The target was a DUF465 domain-containing protein from Nitrospirota bacterium.

Target sequence: MREQEIMDVLRAENEEFRKLEQEHRALDMKLQQYEGKPYLTAEDEIQIKSIKKQKLARKDRMAELIRQYKRMALANN

Starting nanobody (VHH), numbered sequentially along the chain: EVQLVESGGGLVQAGGSLRLSCAASGFTVSDNTMGWYRQAPGKQRVVVASIFKRDKKDYPDSVKGRFTISRDNAKNTVYLQMNSLKPEDTAVYYCAKIEWSGQEFTFHWGQGTQVTVSS

Folding the sequences together gives this model.
Amino acid sequence: MREQEIMDVLRAENEEFRKLEQEHRALDMKLQQYEGKPYLTAEDEIQIKSIKKQKLARKDRMAELIRQYKRMALANN
Amino acid sequence: EVQLVESGGGLVQAGGSLRLSCAASGFTVSDNTMGWYRQAPGKQRVVVASIFKRDKKDYPDSVKGRFTISRDNAKNTVYLQMNSLKPEDTAVYYCAKIEWSGQEFTFHWGQGTQVTVSS
Repeated sequence: MREQEIMDVLRAENEEFRKLEQEHRALDMKLQQYEGKPYLTAEDEIQIKSIKKQKLARKDRMAELIRQYKRMALANN
Repeated sequence: EVQLVESGGGLVQAGGSLRLSCAASGFTVSDNTMGWYRQAPGKQRVVVASIFKRDKKDYPDSVKGRFTISRDNAKNTVYLQMNSLKPEDTAVYYCAKIEWSGQEFTFHWGQGTQVTVSS
């Protein structure tokens, strides 16, 4: 619950976080296009791996922003 | 030069209320993230209220519902309304200008104002 509250602040106040969340959702939608295919080609598998890597990078950056926000709460100069 | 001057602290009985003020100069409070922090003896300085550039407010659970941060842009002043005060709220309260570079937070502090809540 506290992490969700932090995300709500970041959505409201941090443009980078909004862009990362939007891009992560767009990459999820691209992955969903492969779920309906009866067969995956070798080219499809390469693309799926690429999309998953891009999603992870966005999620990792969002987690870093959350960690930075949490450090604000404890004002160690 | 950034300056923050807190006032409004004092002695109050448990259950009482106080309003702290933070008069700012050298910058515009509405263009910045501002916060109230407190520090009890022997403890770390911790946030009790934040107000962000787009007016989002945030509070830890320990004060949520009892404390309210606000600002008066015409007076370039930030306030902390503290209601239902408890002895645990006894601390020096600091106003902060908070700069977030995307990597780290940088703080500019006032001198602090003592709040003492008697049982």

All structures and binding outcomes described here were computed rather than measured.

The first variant, F52Q/D58E in the binder's CDR2, ranked far worse than the starting design. Phe52 had rested against the target's Val9, Glu13, Tyr69 and Met72, while Asp58 had formed a salt bridge with target Arg2, hydrogen-bonded to Tyr69 and touched Val9. The variant could not be placed reliably on the target. Losing an aromatic ring on a largely nonpolar patch and lengthening a well-placed acid could each have hurt, but their effects were not separated.

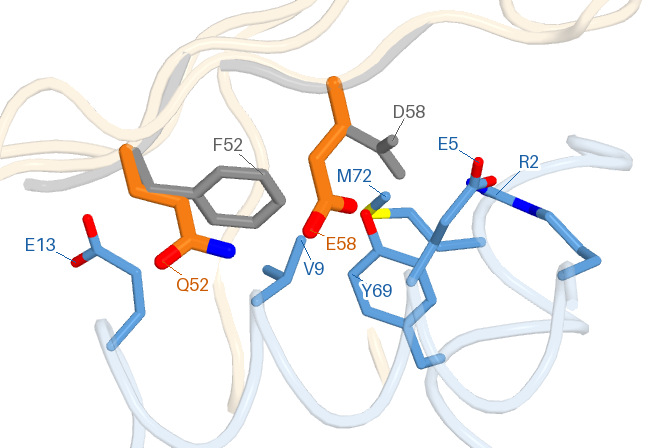
F52Q/D58E laid onto the earlier design's pose, with old side chains in gray, new ones in orange and target residues, including Arg2, Val9, Glu13, Tyr69 and Met72, in blue. Here and below, any dashes link polar atoms that lie close in one sampled model; the description keeps to bonds found in a majority of the models.

R54S, also in CDR2, came out far behind the starting design in the prediction. The binder's Arg54 had lain against target Glu13 and hydrogen-bonded to it through the backbone, although it also sat near the like charge of target Arg18. No dependable binding geometry emerged with serine. The long, positive side chain probably contributed more beside Glu13 than it cost near Arg18.

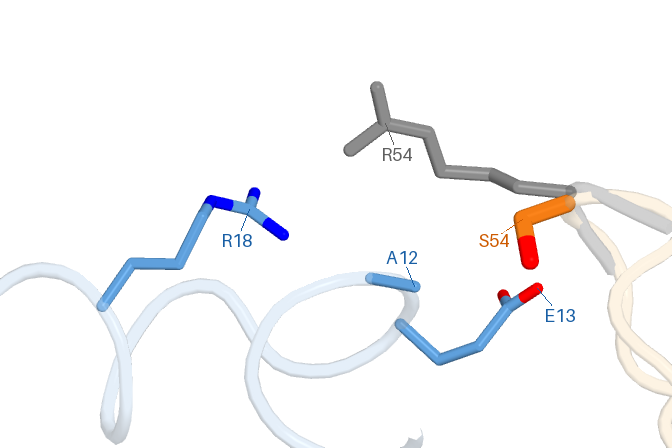
R54S superimposed on the earlier design's pose, with target Ala12, Glu13 and Arg18.

The pair F52R/F105H was expected to reduce affinity greatly relative to the start. In CDR3, Phe105 had contacted the target's Gln68 and Met72, sharing the methionine with binder Phe52. The mutations put a charged and a polar side chain against this nonpolar residue, a plausible mismatch. The modelled complex was too uncertain to show new contacts, and neither mutation could be blamed alone.

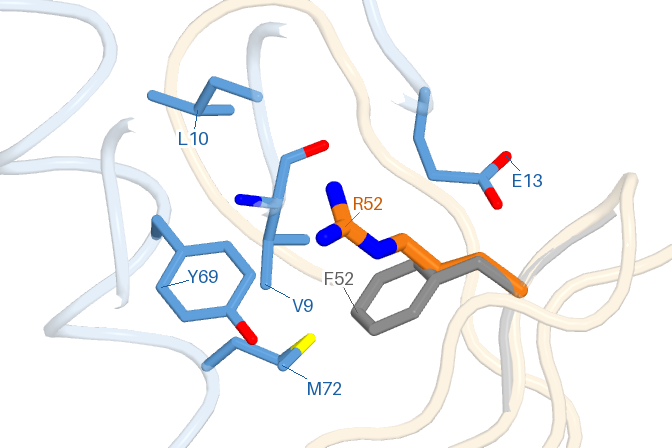
F52R laid onto the earlier design's pose, among target Val9, Leu10, Glu13, Tyr69 and Met72.

With D58V alone, the nanobody ranked far below the starting design. Valine had no carboxylate to reproduce the salt bridge to target Arg2 or the hydrogen bond to target Tyr69, and the prediction gave no trustworthy placement. This suggested that the polar bonds of Asp58 mattered more than anything a nonpolar side chain could gain beside target Val9.

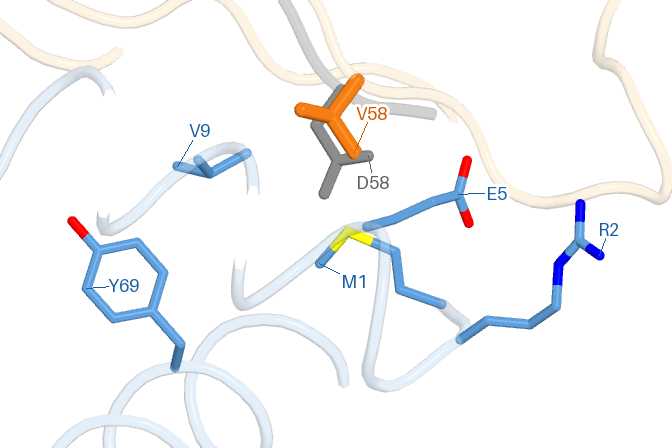
D58V with target Met1, Arg2, Glu5, Val9 and Tyr69.

D55G, in CDR2, came out ahead in the prediction and became the best design so far. Both aspartate and glycine hydrogen-bonded to target Glu13 through the backbone, so the contact itself was unchanged. The backbone of binder residues 53 to 56 gathered around that glutamate, and removing a negative side chain from this stretch may have eased electrostatic repulsion.

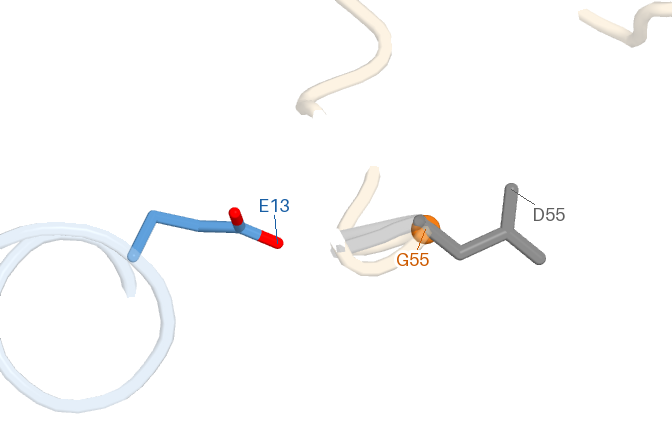
D55G beside target Glu13.

Adding I98M to the D55G design made it rank far worse. Ile98, near the start of CDR3, had been in contact with target Met72, whereas the methionine variant had no well-defined bound position. Both residues are hydrophobic, so shape was the likelier issue: methionine is longer and more flexible, and it lacks isoleucine's branch next to the backbone.

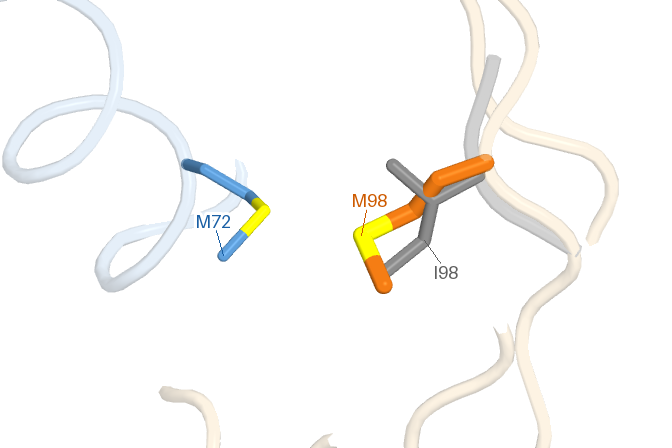
I98M overlaid on the earlier design's pose, next to target Met72.

I98L likewise fell far behind the D55G design in the prediction. No reliable complex was obtained to show whether leucine could take over the contact with target Met72. Leucine has the same atoms as isoleucine but branches one carbon farther out, so the result pointed to a need for a particular shape, either against the target or in supporting CDR3.

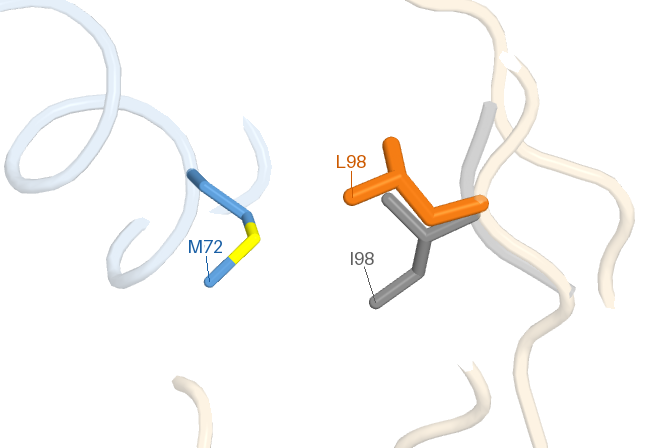
I98L and target Met72, with the variant laid onto the earlier design's pose.

The CDR3 mutation F105V was expected to reduce affinity compared with the D55G design. There, Phe105 had reached the target's Gln68, Tyr69 and Met72, and the shorter valine kept Gln68 and Met72 but lost Tyr69. Binder Trp100 also lost its hydrogen bond to Gln68. New hydrogen bonds, from binder Gln103 to target Glu64 and from the backbone of binder Glu104 to Gln68, apparently did not make up for the missing ring.

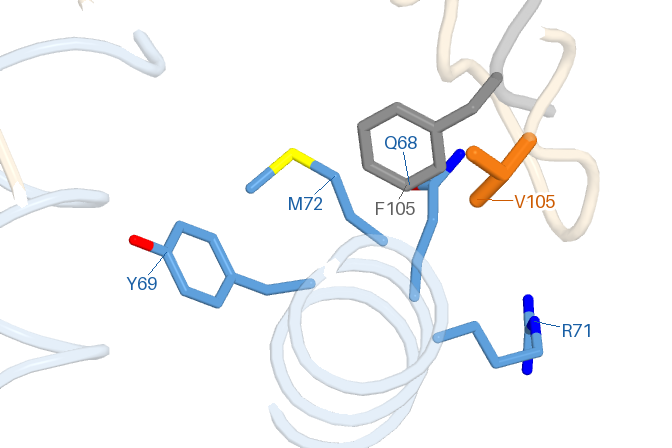
F105V with target Gln68, Tyr69, Arg71 and Met72.

F52L/K53R ranked far worse than the best design so far, which still carried only D55G. In that design, Phe52 had leaned on the target's Val9, Glu13 and Tyr69, and Lys53 had bonded to Glu13 through its backbone. The mutations preserved hydrophobicity and positive charge, respectively, yet the variant's placement was uncertain. Loss of the broad aromatic surface was a plausible cause, though a contribution from K53R could not be excluded.

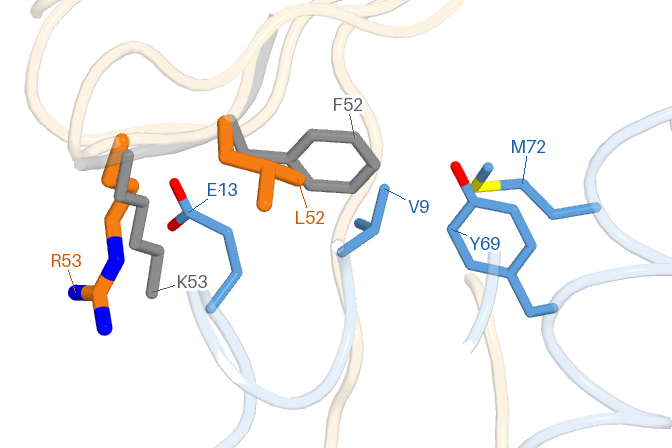
F52L/K53R superimposed on the earlier design's pose, with target Val9, Glu13, Tyr69 and Met72.

For I98P, the prediction was a large drop in affinity from the D55G design. The contact between Ile98 and target Met72 had no counterpart that could be modelled with confidence. Proline restricts the backbone and removes an amide hydrogen, which may have added to the damage. Since methionine and leucine had also fared badly, the simplest shared explanation was the loss of isoleucine's fit.

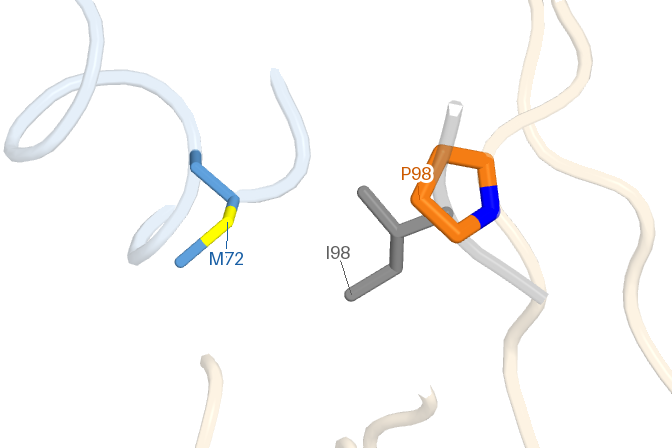
I98P laid onto the earlier design's pose, beside target Met72.

R54N came out far behind the D55G design. Arg54 had again lain along target Glu13 and bonded to it through the backbone, while the asparagine variant found no convincing position on the target. Like serine, asparagine is shorter and uncharged. Either could in principle make the backbone bond, which implied that arginine's reach or charge was what mattered.

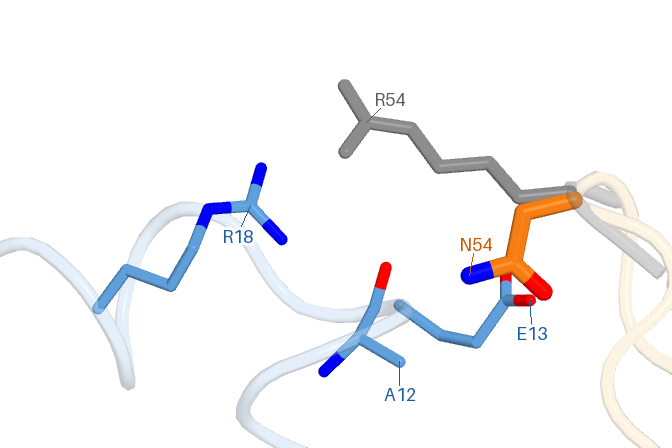
R54N overlaid on the earlier design's pose, near target Ala12, Glu13 and Arg18.

T33S/K57I ranked better than the D55G design, and both mutations were carried forward. Neither position 33 in CDR1 nor position 57 in CDR2 made a persistent contact with the target, before or after, so the contacts did not explain the gain. An indirect effect on loop shape was possible, as residue 57 lay between the binder's contacting Lys56 and Asp58, but neither mutation was tested alone.

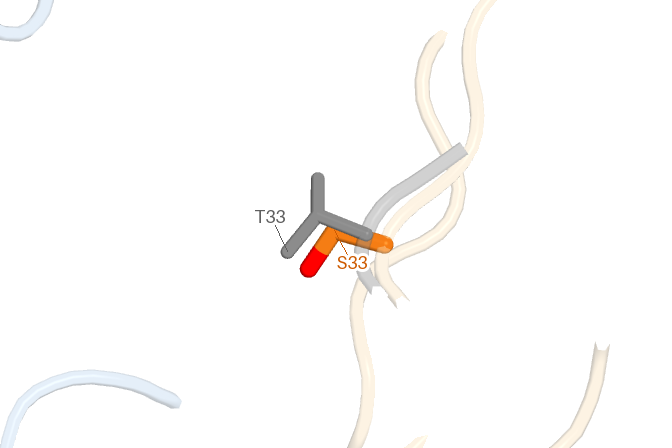
T33S, with no target residue near enough to be drawn.

Made on T33S/D55G/K57I, F105Y was expected to enhance affinity and gave a new best design so far. Tyrosine kept the ring's contacts with the target's Gln68, Tyr69 and Met72. Elsewhere, a backbone-to-backbone hydrogen bond between binder Arg45 and target Ala75, also seen in the starting design, reappeared. The added hydroxyl may have suited the partly polar surroundings, although it showed no hydrogen bond of its own to the target.

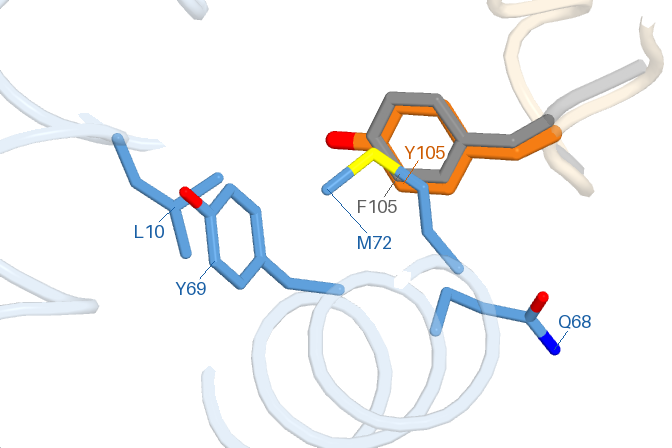
F105Y among target Leu10, Gln68, Tyr69 and Met72.

G55R ranked about level with the best design so far and was not kept. Arginine made the same backbone hydrogen bond to target Glu13 as glycine had. Because a large side chain was tolerated, the earlier gain from D55G seemed to come from removing the acid rather than from glycine's small size or flexibility. A positive charge brought no evident further benefit.

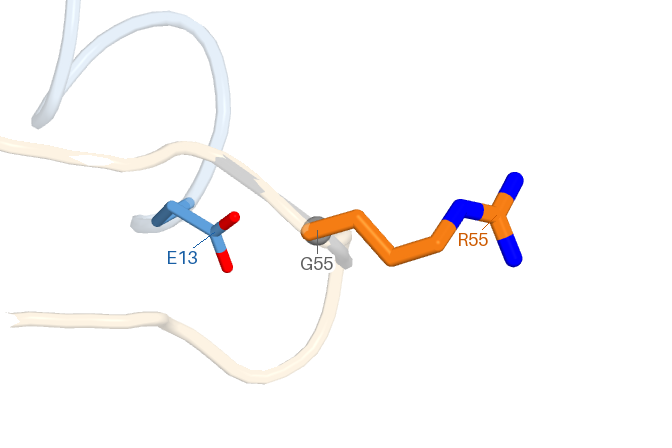
G55R next to target Glu13.

Y105L put the nanobody far behind the best design so far in the prediction. Where tyrosine had covered the target's Gln68, Tyr69 and Met72, leucine touched Arg71 and Met72. Elsewhere in CDR3, Trp100 lost its contact with target Leu65, and Gly102 lost its backbone hydrogen bond to target Arg61. Leucine and valine both failed to contact Tyr69, suggesting that it took an aromatic ring to span this part of the helix.

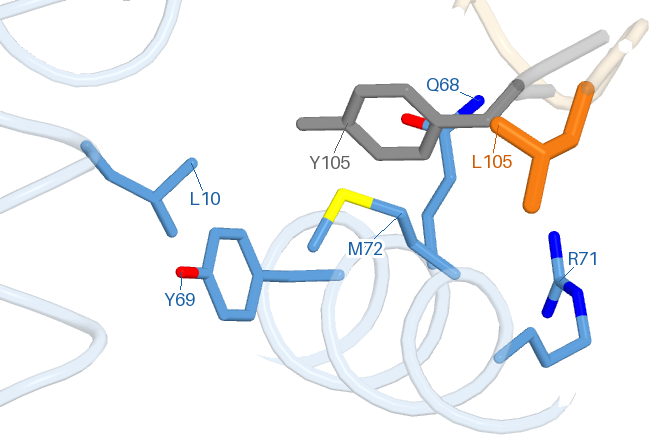
Y105L with target Leu10, Gln68, Tyr69, Arg71 and Met72.

The CDR3 mutation F107H left the predicted affinity essentially unchanged, and Phe107 was retained. Phenylalanine had touched the target's Met72 and Ala75, while histidine touched only Met72. The lost contact appeared dispensable, perhaps because the binder's framework residues Tyr37 and Trp109 also lay against Ala75.

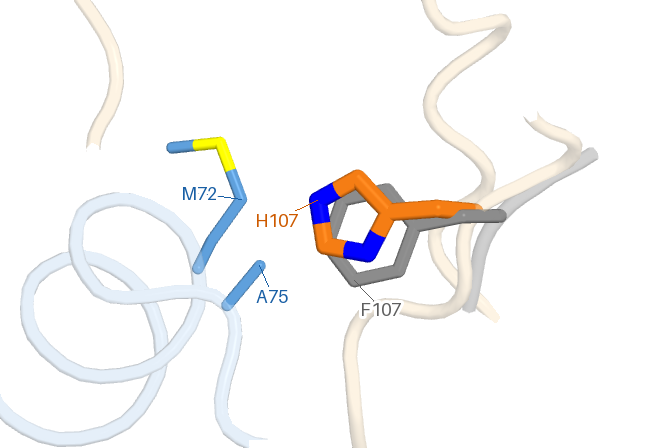
F107H beside target Met72 and Ala75.

F52V/Q103D ranked far worse than the best design so far. Of the target residues reached by Phe52, valine kept Glu13 and lost Val9, Tyr69 and Met72. The binder's Gly55 and Lys56 also lost their backbone hydrogen bonds to Glu13, and Lys56 no longer touched target Ala12. In CDR3, Gln103 had only grazed target Arg61 and Gln68, whereas aspartate formed a salt bridge with Arg61. The loosening around CDR2 probably outweighed that bridge, though the mutations were not tested separately.

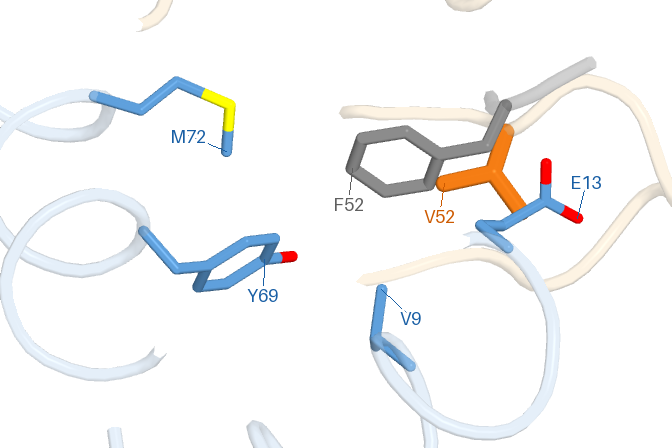
F52V with target Val9, Glu13, Tyr69 and Met72.

F52L/E104G came out behind the best design so far in the prediction. Leucine, too, held on to target Glu13 but gave up Val9, Tyr69 and Met72. In CDR3, Glu104 had only brushed target Gln68 and Arg71, and glycine stayed in marginal contact with Gln68. Binder Asp58 also drew away from Val9, and binder Lys64 lost its salt bridge with target Glu5. The pattern again suggested a need for the ring at position 52, although E104G may have contributed.

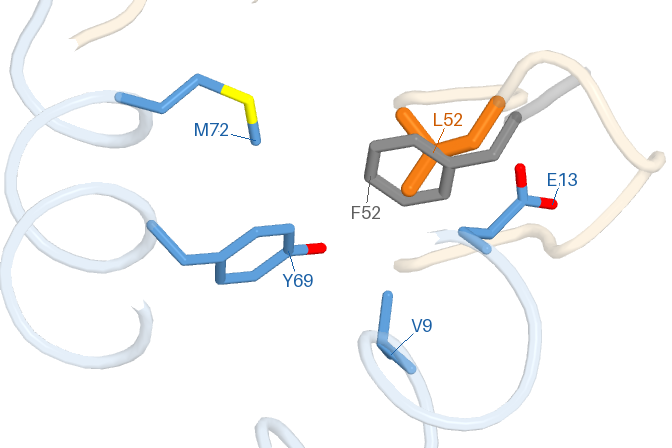
F52L among target Val9, Glu13, Tyr69 and Met72.

With K53Y in CDR2, the ranking stayed about the same, and the mutation was not carried forward. Tyrosine preserved the backbone hydrogen bond that lysine had made to target Glu13. Position 53 seemed to act mainly through its main chain, which would explain why a neutral ring could stand in for a flexible, positive side chain.

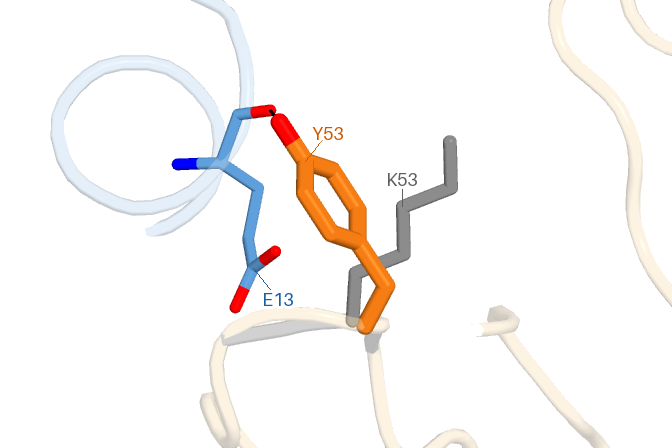
K53Y beside target Glu13.

The best design overall was T33S/D55G/K57I/F105Y. It ranked far better than the starting nanobody, and its interface was predicted with confidence.

Final sequence: EVQLVESGGGLVQAGGSLRLSCAASGFTVSDNSMGWYRQAPGKQRVVVASIFKRGKIDYPDSVKGRFTISRDNAKNTVYLQMNSLKPEDTAVYYCAKIEWSGQEYTFHWGQGTQVTVSS

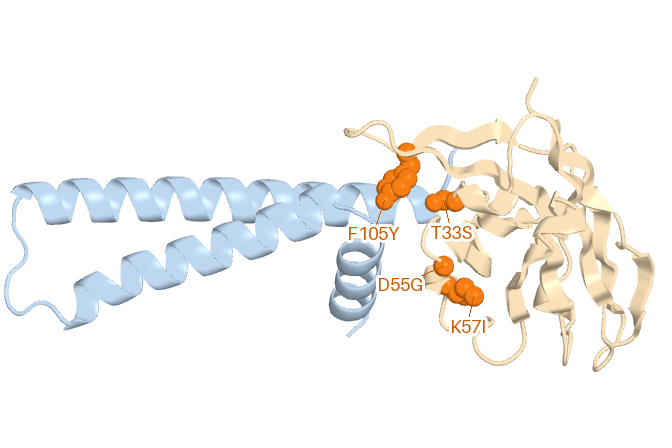
The whole final complex, with the target in pale blue, the binder in pale orange and the side chains changed by T33S/D55G/K57I/F105Y as orange spheres.

Taken together, the predictions favored a binder that surrounded the target's Tyr69 and Met72 with closely fitting hydrophobic side chains. That meant isoleucine at position 98 and an aromatic ring at 105, preferably tyrosine. Phenylalanine also appeared to be preferred at 52, although it was only ever replaced alongside another mutation. Position 107 accepted either phenylalanine or histidine.

On the polar side, they favored a CDR2 whose backbone at positions 53 to 56 hydrogen-bonded to target Glu13, with arginine at 54, glycine or arginine at 55, and lysine or tyrosine at 53. Binder Asp58 supplied the carboxylate for target Arg2 and Tyr69. The binder's framework residues Tyr37, Arg45, Val46, Val47 and Trp109 held the target's Met72 to Ala75 stretch, but were never varied. The changes to avoid, according to the predictions, were aspartate at 55, short neutral residues at 54, loss of the acid at 58, aliphatic replacements for the rings at 105 and probably 52, and even seemingly conservative substitutions at 98.